Target, a CinA C-terminal domain-containing protein from unclassified Deltaproteobacteria: MRIEEKLVRLLKQKRKTLSLAESCTGGWVAKRLTDIPGASLVFQVGVVTYSAKAKQKILKIPAQTLKRYGEVSEQTAFLMAKGAQKISKTDYAASITGIAGPTGGTKAKPIGTVCFALLSKNRHHIKKVVFHGNRTQIRSQSATTVLELLYRWIKE

Starting minibinder: QEDEERSTSSFLRRILYDLIEEGEKDMDDESAESIEQMKWVLGEEDEEGKKMADDFLEKFKKR

Folding the sequences together gives this model.
């Protein structure tokens, strides 16, 4: 069974809802969820914020946090997920922000750096990974990773 | 790589604290606007975070 199908079934079973805030994945996570018939029962909103201004305007991320932490950071991932959760009022929210390449890496944040945040009402889980591969591979691995993290975290 | 469960309010308050600390250096409009946005992010239930933000914004008004 595909991980996105497992996640949709788990959310249905628990009667829980999910929202997404994507950046580097460009909608791939939302696409994979909506491939599953009945996903609309559990998946409420997917937002793609593909610029710093979009993060500020749509997700209400404070300008000073983007200045201080950058668009790819644990703090920015957290605020992205929180913004999506507040807009949609879902039980869970998740975010993905990272450097898919082929450019944009630094020594501190090399190409392949991706930050994830998972939120429930009172709890959170943050993860930072450095993936290997080309732009498509990094984006694809990021989408799989957030779905697996969500499934594992919600299943407990 | 911490798997321990953590409060979302605690994490948000740390971000707010960092923004207040930076904002007190310049006390400019962008800092006040960012603190106002953090109040919205925190939500109405986080009384401690609201107080932190309101204390800063009061100082900003009196600058």
């Amino acid at each position: 069974m595909r991980i996105e199908e497992k996640l949709v079934r788990l959310l249905k079973q628990k009667r829980k809802t999910l929202s997404l805030a994507e950046s580097c994945t460009g909608g791939w996570v939302a696409k994979r969820l909506t491939d599953i018939p009945g996903a609309s029962l559990v998946f409420q909103v997917g937002v793609v914020t593909y610029s710093a201004k979009a993060k500020q305007k749509i997700l209400k991320i404070p300008a000073q946090t983007l200045k201080r932490y950058g668009e790819v950071s644990e703090q920015t991932a957290f605020l992205m997920a929180k913004g999506a959760q507040k807009i949609s009022k879902t039980d869970y929210a998740a975010s993905i922000t990272g450097i898919a390449g082929p450019t944009g890496g630094t020594k501190a944040k090399p190409i392949g750096t991706v930050c994830f945040a998972l939120l429930s009402k009172n709890r959170h889980h943050i993860k930072k990974v450095v993936f290997h591969g080309n732009r498509t591979q990094i984006r694809s691995q990021s989408a799989t990773t957030v779905l697996e993290l969500l499934y594992r975290w919600i299943k407990e | 790589q911490e798997d321990e469960e953590r409060s979302t309010s605690s994490f948000l308050r740390r971000i707010l604290y960092d923004l207040i600390e930076e904002g007190e250096k310049d006390m400019d409009d962008e800092s006040a606007e960012s603190i106002e946005q953090m109040k919205w992010v925190l939500g109405e239930e986080d009384e401690e975070g609201k107080k932190m933000a309101d204390d800063f914004l009061e100082k900003f008004k009196k600058r």

All structures and outcomes here were computed rather than measured, with each change judged by how a model rated the predicted interface.

## Mutant 1

The binder received T8V, S31A, G43E and K50L. T8 had rested on target F78 and N122, S31 and G43 had grazed target Q64 and K86 respectively, and K50 had made no lasting contact.

By the model, this mutant was more likely to bind than the start, and it became the reference. V8 kept a backbone hydrogen bond to target N122 and additionally reached K82 and R123, while E43 gained a backbone hydrogen bond to target K86. Valine, similar in shape to threonine but nonpolar, may have better suited the aromatic ring of F78, though no replacement was tested alone.

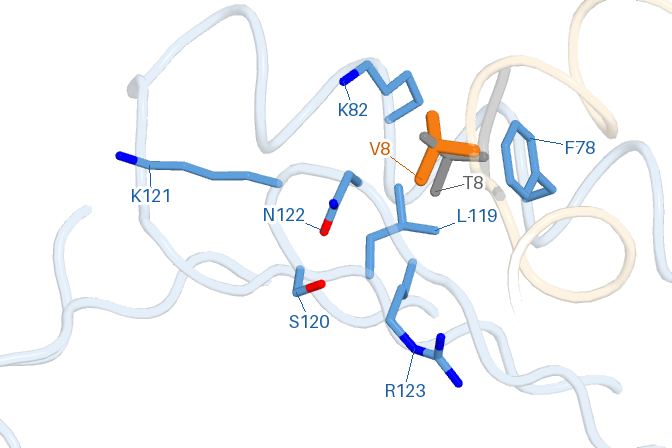
T8V near target F78, K82, N122 and R123, with the old side chain gray, the new one orange and target residues blue. Only one of the repeated predictions is pictured each time, with dashes for its possible hydrogen bonds; the text counts only contacts that most of the models share.

## Mutant 2

S7T, F11L and E22M came next. S7 had made a backbone hydrogen bond to target H124, F11 had lain against target Q75, F78, H124 and I126, and E22 had formed a salt bridge with target R68.

The predicted likelihood of binding rose, and this became the reference, carrying the earlier replacements with it. L11 retained target F78 and H124, M22 lay along target Q64 and R68, and T7 made only glancing contact. Binder I15 now also reached target F78. The smaller leucine may have made room for it, and methionine may have offset the lost salt bridge by covering nonpolar stretches of the target's side chains.

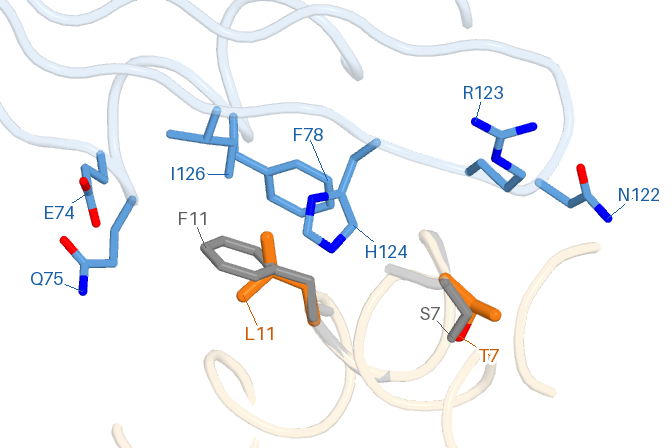
F11L and S7T near target Q75, F78, H124 and I126.

## Mutant 3

This mutant combined E5P, Q37D and D46T. E5 had brushed target H124, Q37 had leaned on target P62, and D46 had no regular partner.

The model found it far less likely to bind than the reference. D37 still touched target P62, P5 made no lasting contact, and binder W40 lost target I87. A charge beside P62 or a proline in the first helix could have been costly, but these modest contact changes did not explain so large a drop.

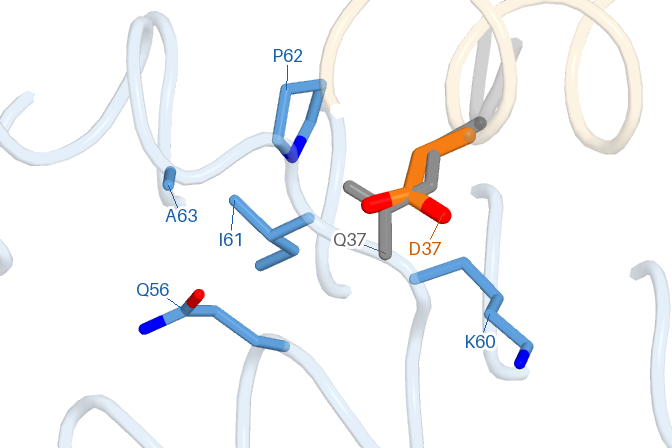
Q37D near target K60, I61 and P62.

## Mutant 4

The replacements were T7L, L11Y, D18P and E45M. On the target, T7 had skimmed N122 through H124, L11 had contacted F78 and H124, D18 had hydrogen-bonded to Y69, and E45 had paired with K82.

Binding became much less likely by the model, which could not place the binder reliably. Proline lacks the backbone NH that a helix needs, so P18 plausibly disrupted the second helix. M45 also could not form a salt bridge.

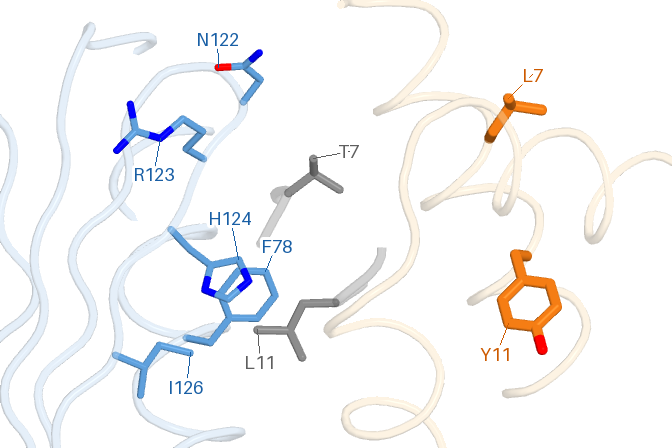
L11Y and T7L near target F78 and H124, with the mutant laid onto the reference pose.

## Mutant 5

E5M, T7S, E30N and S34Q were made together. E5 and T7 had been peripheral. E30 had lain against target A63 and Q64, while S34 had touched target P62 and hydrogen-bonded to the backbone of Q64.

The computed chance of binding fell sharply. Q34 preserved the serine's contacts, but N30 made no stable ones, and binder Q37 lost target P62. The shorter asparagine may have loosened the third helix's hold on this patch.

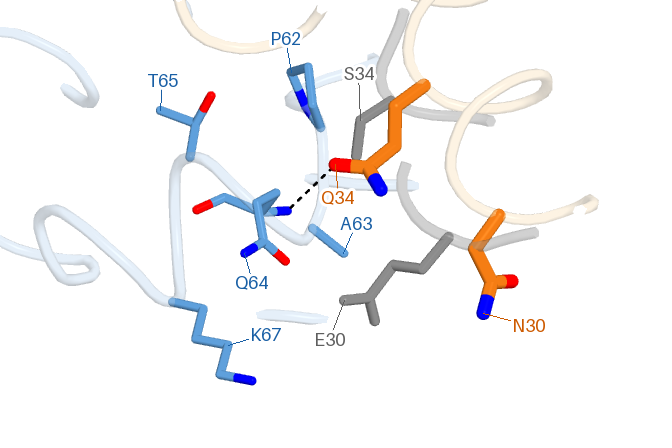
S34Q and E30N near target P62, A63 and Q64.

## Mutant 6

Here the binder carried E5P, M22E, E33Q and V41P. M22 had covered target Q64 and R68, and V41 had rested on target K82, while E5 and E33 had little or no contact.

This mutant was far less likely to bind, by the model, and no dependable pose emerged. Glutamate at 22 had been compatible with a pose in the starting design, so suspicion fell more on the prolines, particularly P41, in a helix that faced the target.

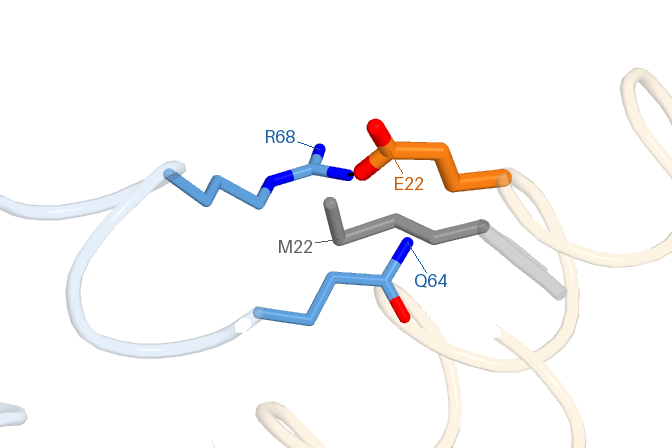
M22E near target Q64 and R68.

## Mutant 7

L11I, D18E, L19M and E43F were introduced. On the target, L11 had met F78 and H124, L19 had met P62 and Q64, and D18 and E43 had hydrogen-bonded to Y69 and K86 respectively.

Against the reference, the model rated binding much less likely, even though E18 added a salt bridge to target R68. I11 and F43 kept their predecessors' contacts, but M19 traded target P62 for T65, and binder S34 also lost P62. Poorer coverage of that nonpolar ring may have outweighed the new charge pair.

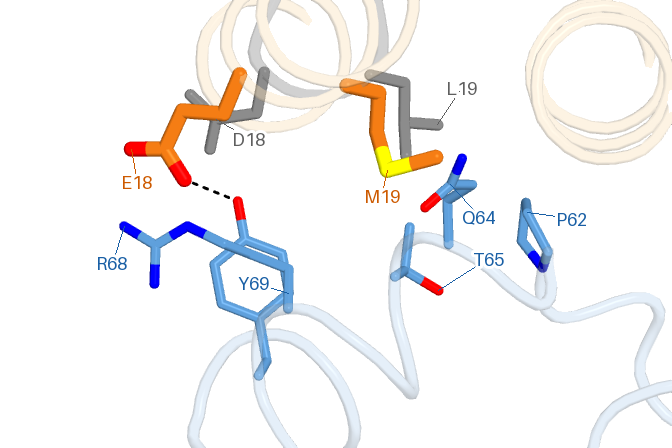
L19M and D18E near target P62, Q64, R68 and Y69.

## Mutant 8

L11R, L19P and M22I all fell in the second helix. L11 had sat against target F78 and H124, L19 against target P62 and Q64, and M22 against target Q64 and R68.

Predicted binding dropped steeply, and the binder's position was left uncertain. Either a charged arginine beside target F78 or a helix-breaking proline at 19 could have been responsible.

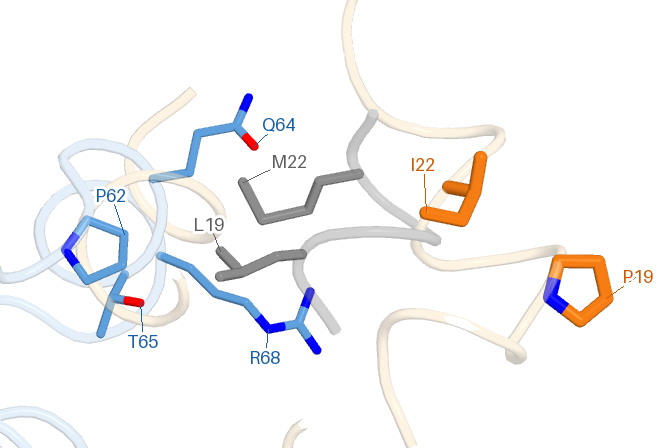
L19P and M22I near target P62, Q64 and R68, with the mutant laid onto the reference pose.

## Mutant 9

This set comprised E30Y, S34R and E45K. E30 and S34 had shared the target's P62 to Q64 patch, and E45 had formed the salt bridge with target K82.

The model judged the mutant far less likely to bind and gave no trustworthy complex. The replacements removed negative charge and added positive charge opposite a lysine-rich surface, so repulsion was a reasonable inference. Crowding by the larger Y30 and R34 was also possible.

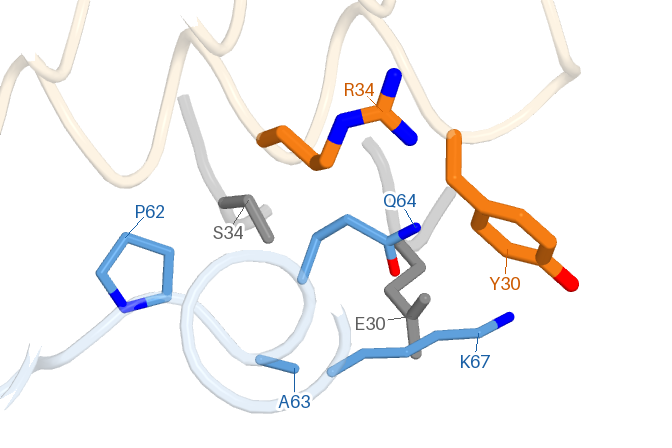
S34R and E30Y near target P62, A63, Q64 and K67.

## Mutant 10

V8Y and L11F were combined with K51E. V8 had contacted target F78, K82, N122 and R123, L11 had contacted target F78 and H124, and K51 had no consistent contact.

The result was less likely to bind, by the model. Y8 hydrogen-bonded to target K82 and Q85 but gave up the backbone bond to N122. With phenylalanine back at 11, binder I15 lost target F78. The aromatic rings may have been too bulky to let the helix settle as before.

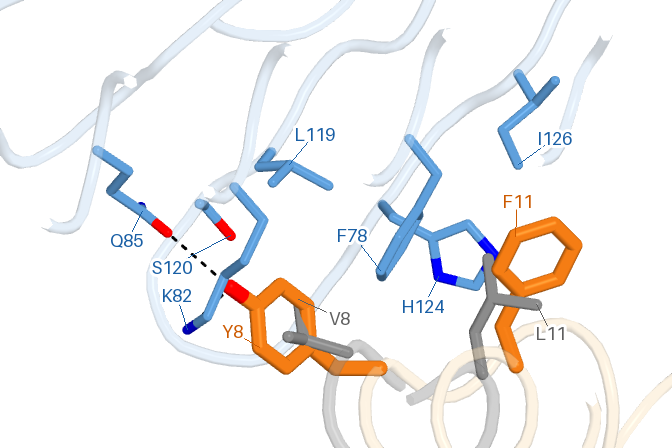
V8Y and L11F near target F78, K82, Q85 and I126.

## Mutant 11

The changes were L12V, E30Q and E43K. L12 had leaned on target F78, E30 on target A63 and Q64, and E43 had made a backbone hydrogen bond to target K86.

A large fall in the modelled likelihood of binding followed. V12 and Q30 kept the same partners, but K43 disengaged, and binder W40 lost target I87. As in mutant 9, a more positive binder may have been a poor match for the target's lysines.

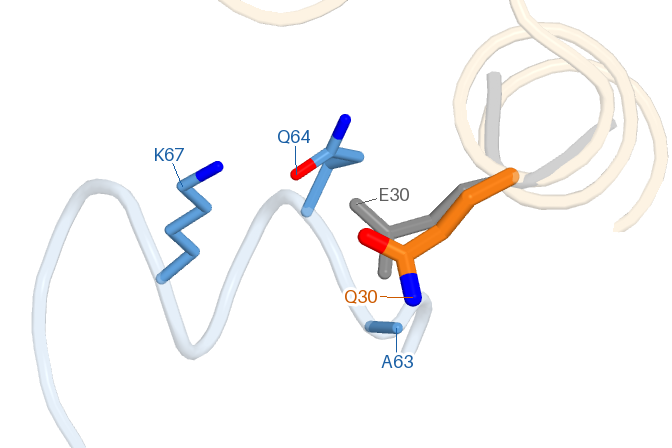
E30Q near target A63, Q64 and K67.

## Mutant 12

L11Y and D18E were paired with E43Q and E45P. L11 had touched target F78 and H124, and D18 target Y69, while E43 and E45 had engaged target K86 and K82 respectively.

By the model, binding was far less likely, with no settled pose. As in mutant 4, tyrosine at 11 came together with the loss of E45, so their effects could not be separated. Removing the loop's glutamates may have weakened attraction to the target's lysines.

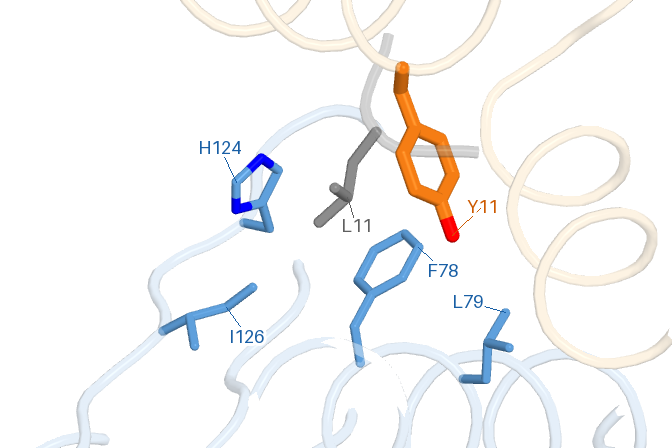
L11Y near target F78, H124 and I126, with the mutant laid onto the reference pose.

## Mutant 13

This mutant carried V8H, L11I and G23K. V8 and L11 had both rested on target F78, with V8 also backbone-bonded to target N122, and G23 had just reached target Q64.

It came out much less likely to bind in the model. H8 formed hydrogen bonds with target K82, S120 and R123 but lost the one to N122. K23 settled on target Q64, while binder M22 lost Q64 and binder L19 lost target P62. The new polar contacts may have come at the expense of the second helix's fit.

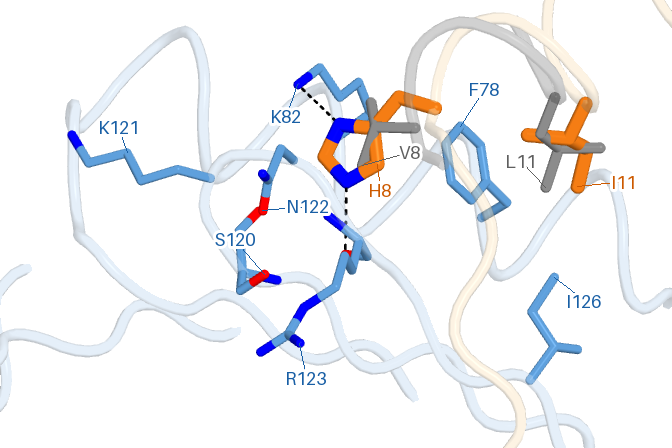
V8H and L11I near target F78, K82, S120 and R123.

## Mutant 14

R6N, L11M and D46S were tested. R6 had hydrogen-bonded to target H124 through the backbone, L11 had contacted target F78 and H124, and D46 had no lasting partner.

The model considered this about as likely to bind as the reference, which was retained. N6 kept the backbone pairing, which needs no particular side chain. M11 additionally reached target Q75 and I126, while binder V8 lost target F78. Flexible, nonpolar methionine seemed an acceptable stand-in for leucine.

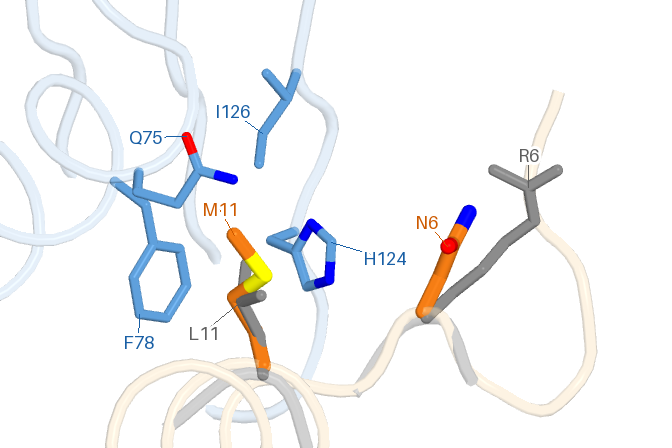
L11M and R6N near target Q75, F78, H124 and I126.

## Mutant 15

The binder received E5Q, R6E, V8S and E43A. E5 had grazed target H124, R6 and E43 had made backbone hydrogen bonds to target H124 and K86 respectively, and V8 had spanned target F78, K82, N122 and R123.

Binding was less likely by the model. S8 kept target F78 and the N122 backbone bond but no longer lay against K82 or R123, and E6 retained only part of the bonding to target H124. Serine probably filled the site less well than valine.

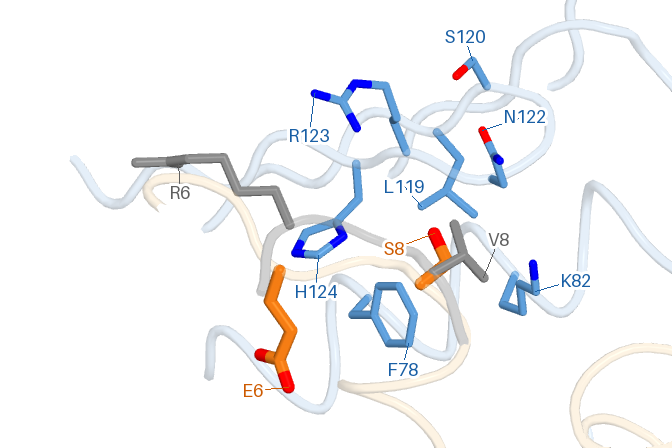
V8S and R6E near target F78, K82, N122 and H124.

## Mutant 16

I15K, E30L and E43T were applied. I15 had nestled among target Q75, F78 and L79, E30 had contacted target A63 and Q64, and E43 had bonded to target K86.

The model made binding far less likely and left the pose unresolved. Lysine at 15 would have pushed a charge into a largely hydrophobic patch, a plausible cause, although the lost glutamates may have contributed.

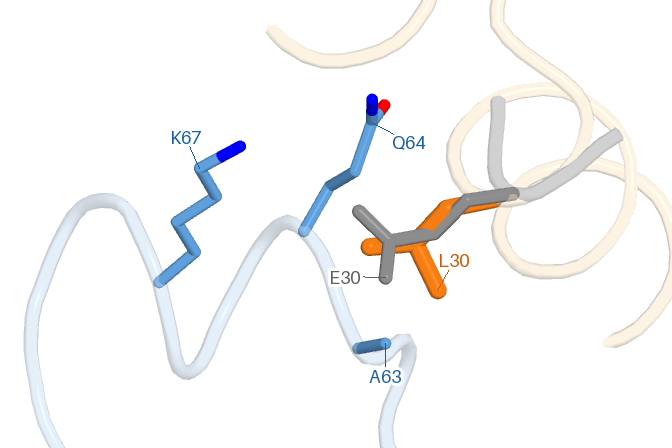
E30L near target A63, Q64 and K67, with the mutant laid onto the reference pose.

## Mutant 17

R6A, V8A, L11I and E30K were combined. R6 had paired with the backbone of target H124, V8 and L11 had shared target F78, and E30 had lain on target A63 and Q64.

The predicted chance of binding declined. A8 only brushed target F78 and H124, K30 hardly reached target Q64, and binder I15 lost target F78. Alanine was probably too small for its site, and lysine at 30 may have been disfavored near target K67.

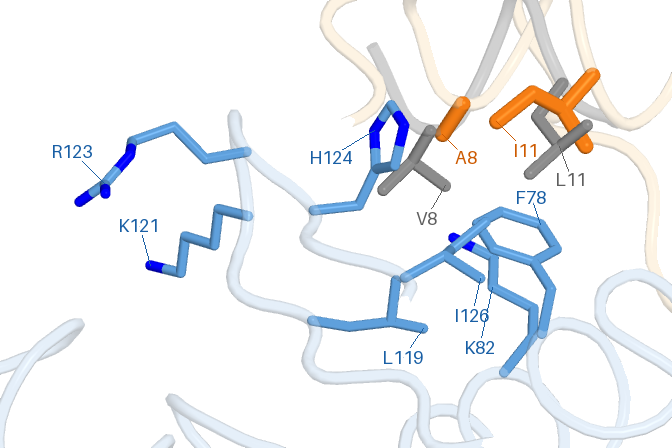
V8A and L11I near target F78, K82 and H124.

## The final design

Mutant 2 was the best overall, with a confidently predicted interface, and was far more likely to bind than the start, by the model. It carried S7T, T8V, F11L, E22M, S31A, G43E and K50L.

Final sequence: QEDEERTVSSLLRRILYDLIEMGEKDMDDEAAESIEQMKWVLEEEDEEGLKMADDFLEKFKKR

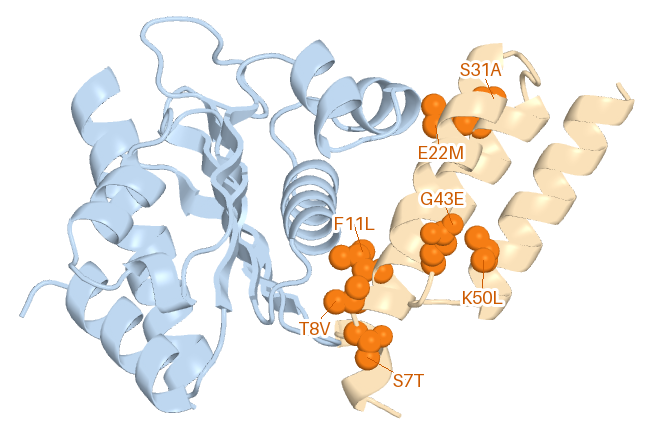
The whole final complex, with the target pale blue, the binder pale orange and side chains that differ from the start as orange spheres.

## What the predictions favored

Because replacements always came in groups, these preferences were inferred. The predictions favored nonpolar side chains around target F78: valine at binder position 8, leucine or methionine at 11, leucine at 12 and isoleucine at 15. Backbone hydrogen bonds from binder positions 6 and 8 to target H124 and N122 held the edge of this patch.

Around target P62 to R68, they favored binder L19 and M22, with E30, a small S34, Q37 and M38 on the third helix, and D18 bonded to target Y69. Binder W40 covered target K60, G83, K86 and I87, while binder V41 and the acidic E43 and E45 faced target K82 and K86.

Prolines in the binder's helices, charges beside target F78, positive residues opposite the target's lysines, and larger or smaller side chains at binder position 8 all accompanied poorer predictions. Extra hydrogen bonds or salt bridges did not rescue mutants that lost nonpolar contact with target F78 or P62.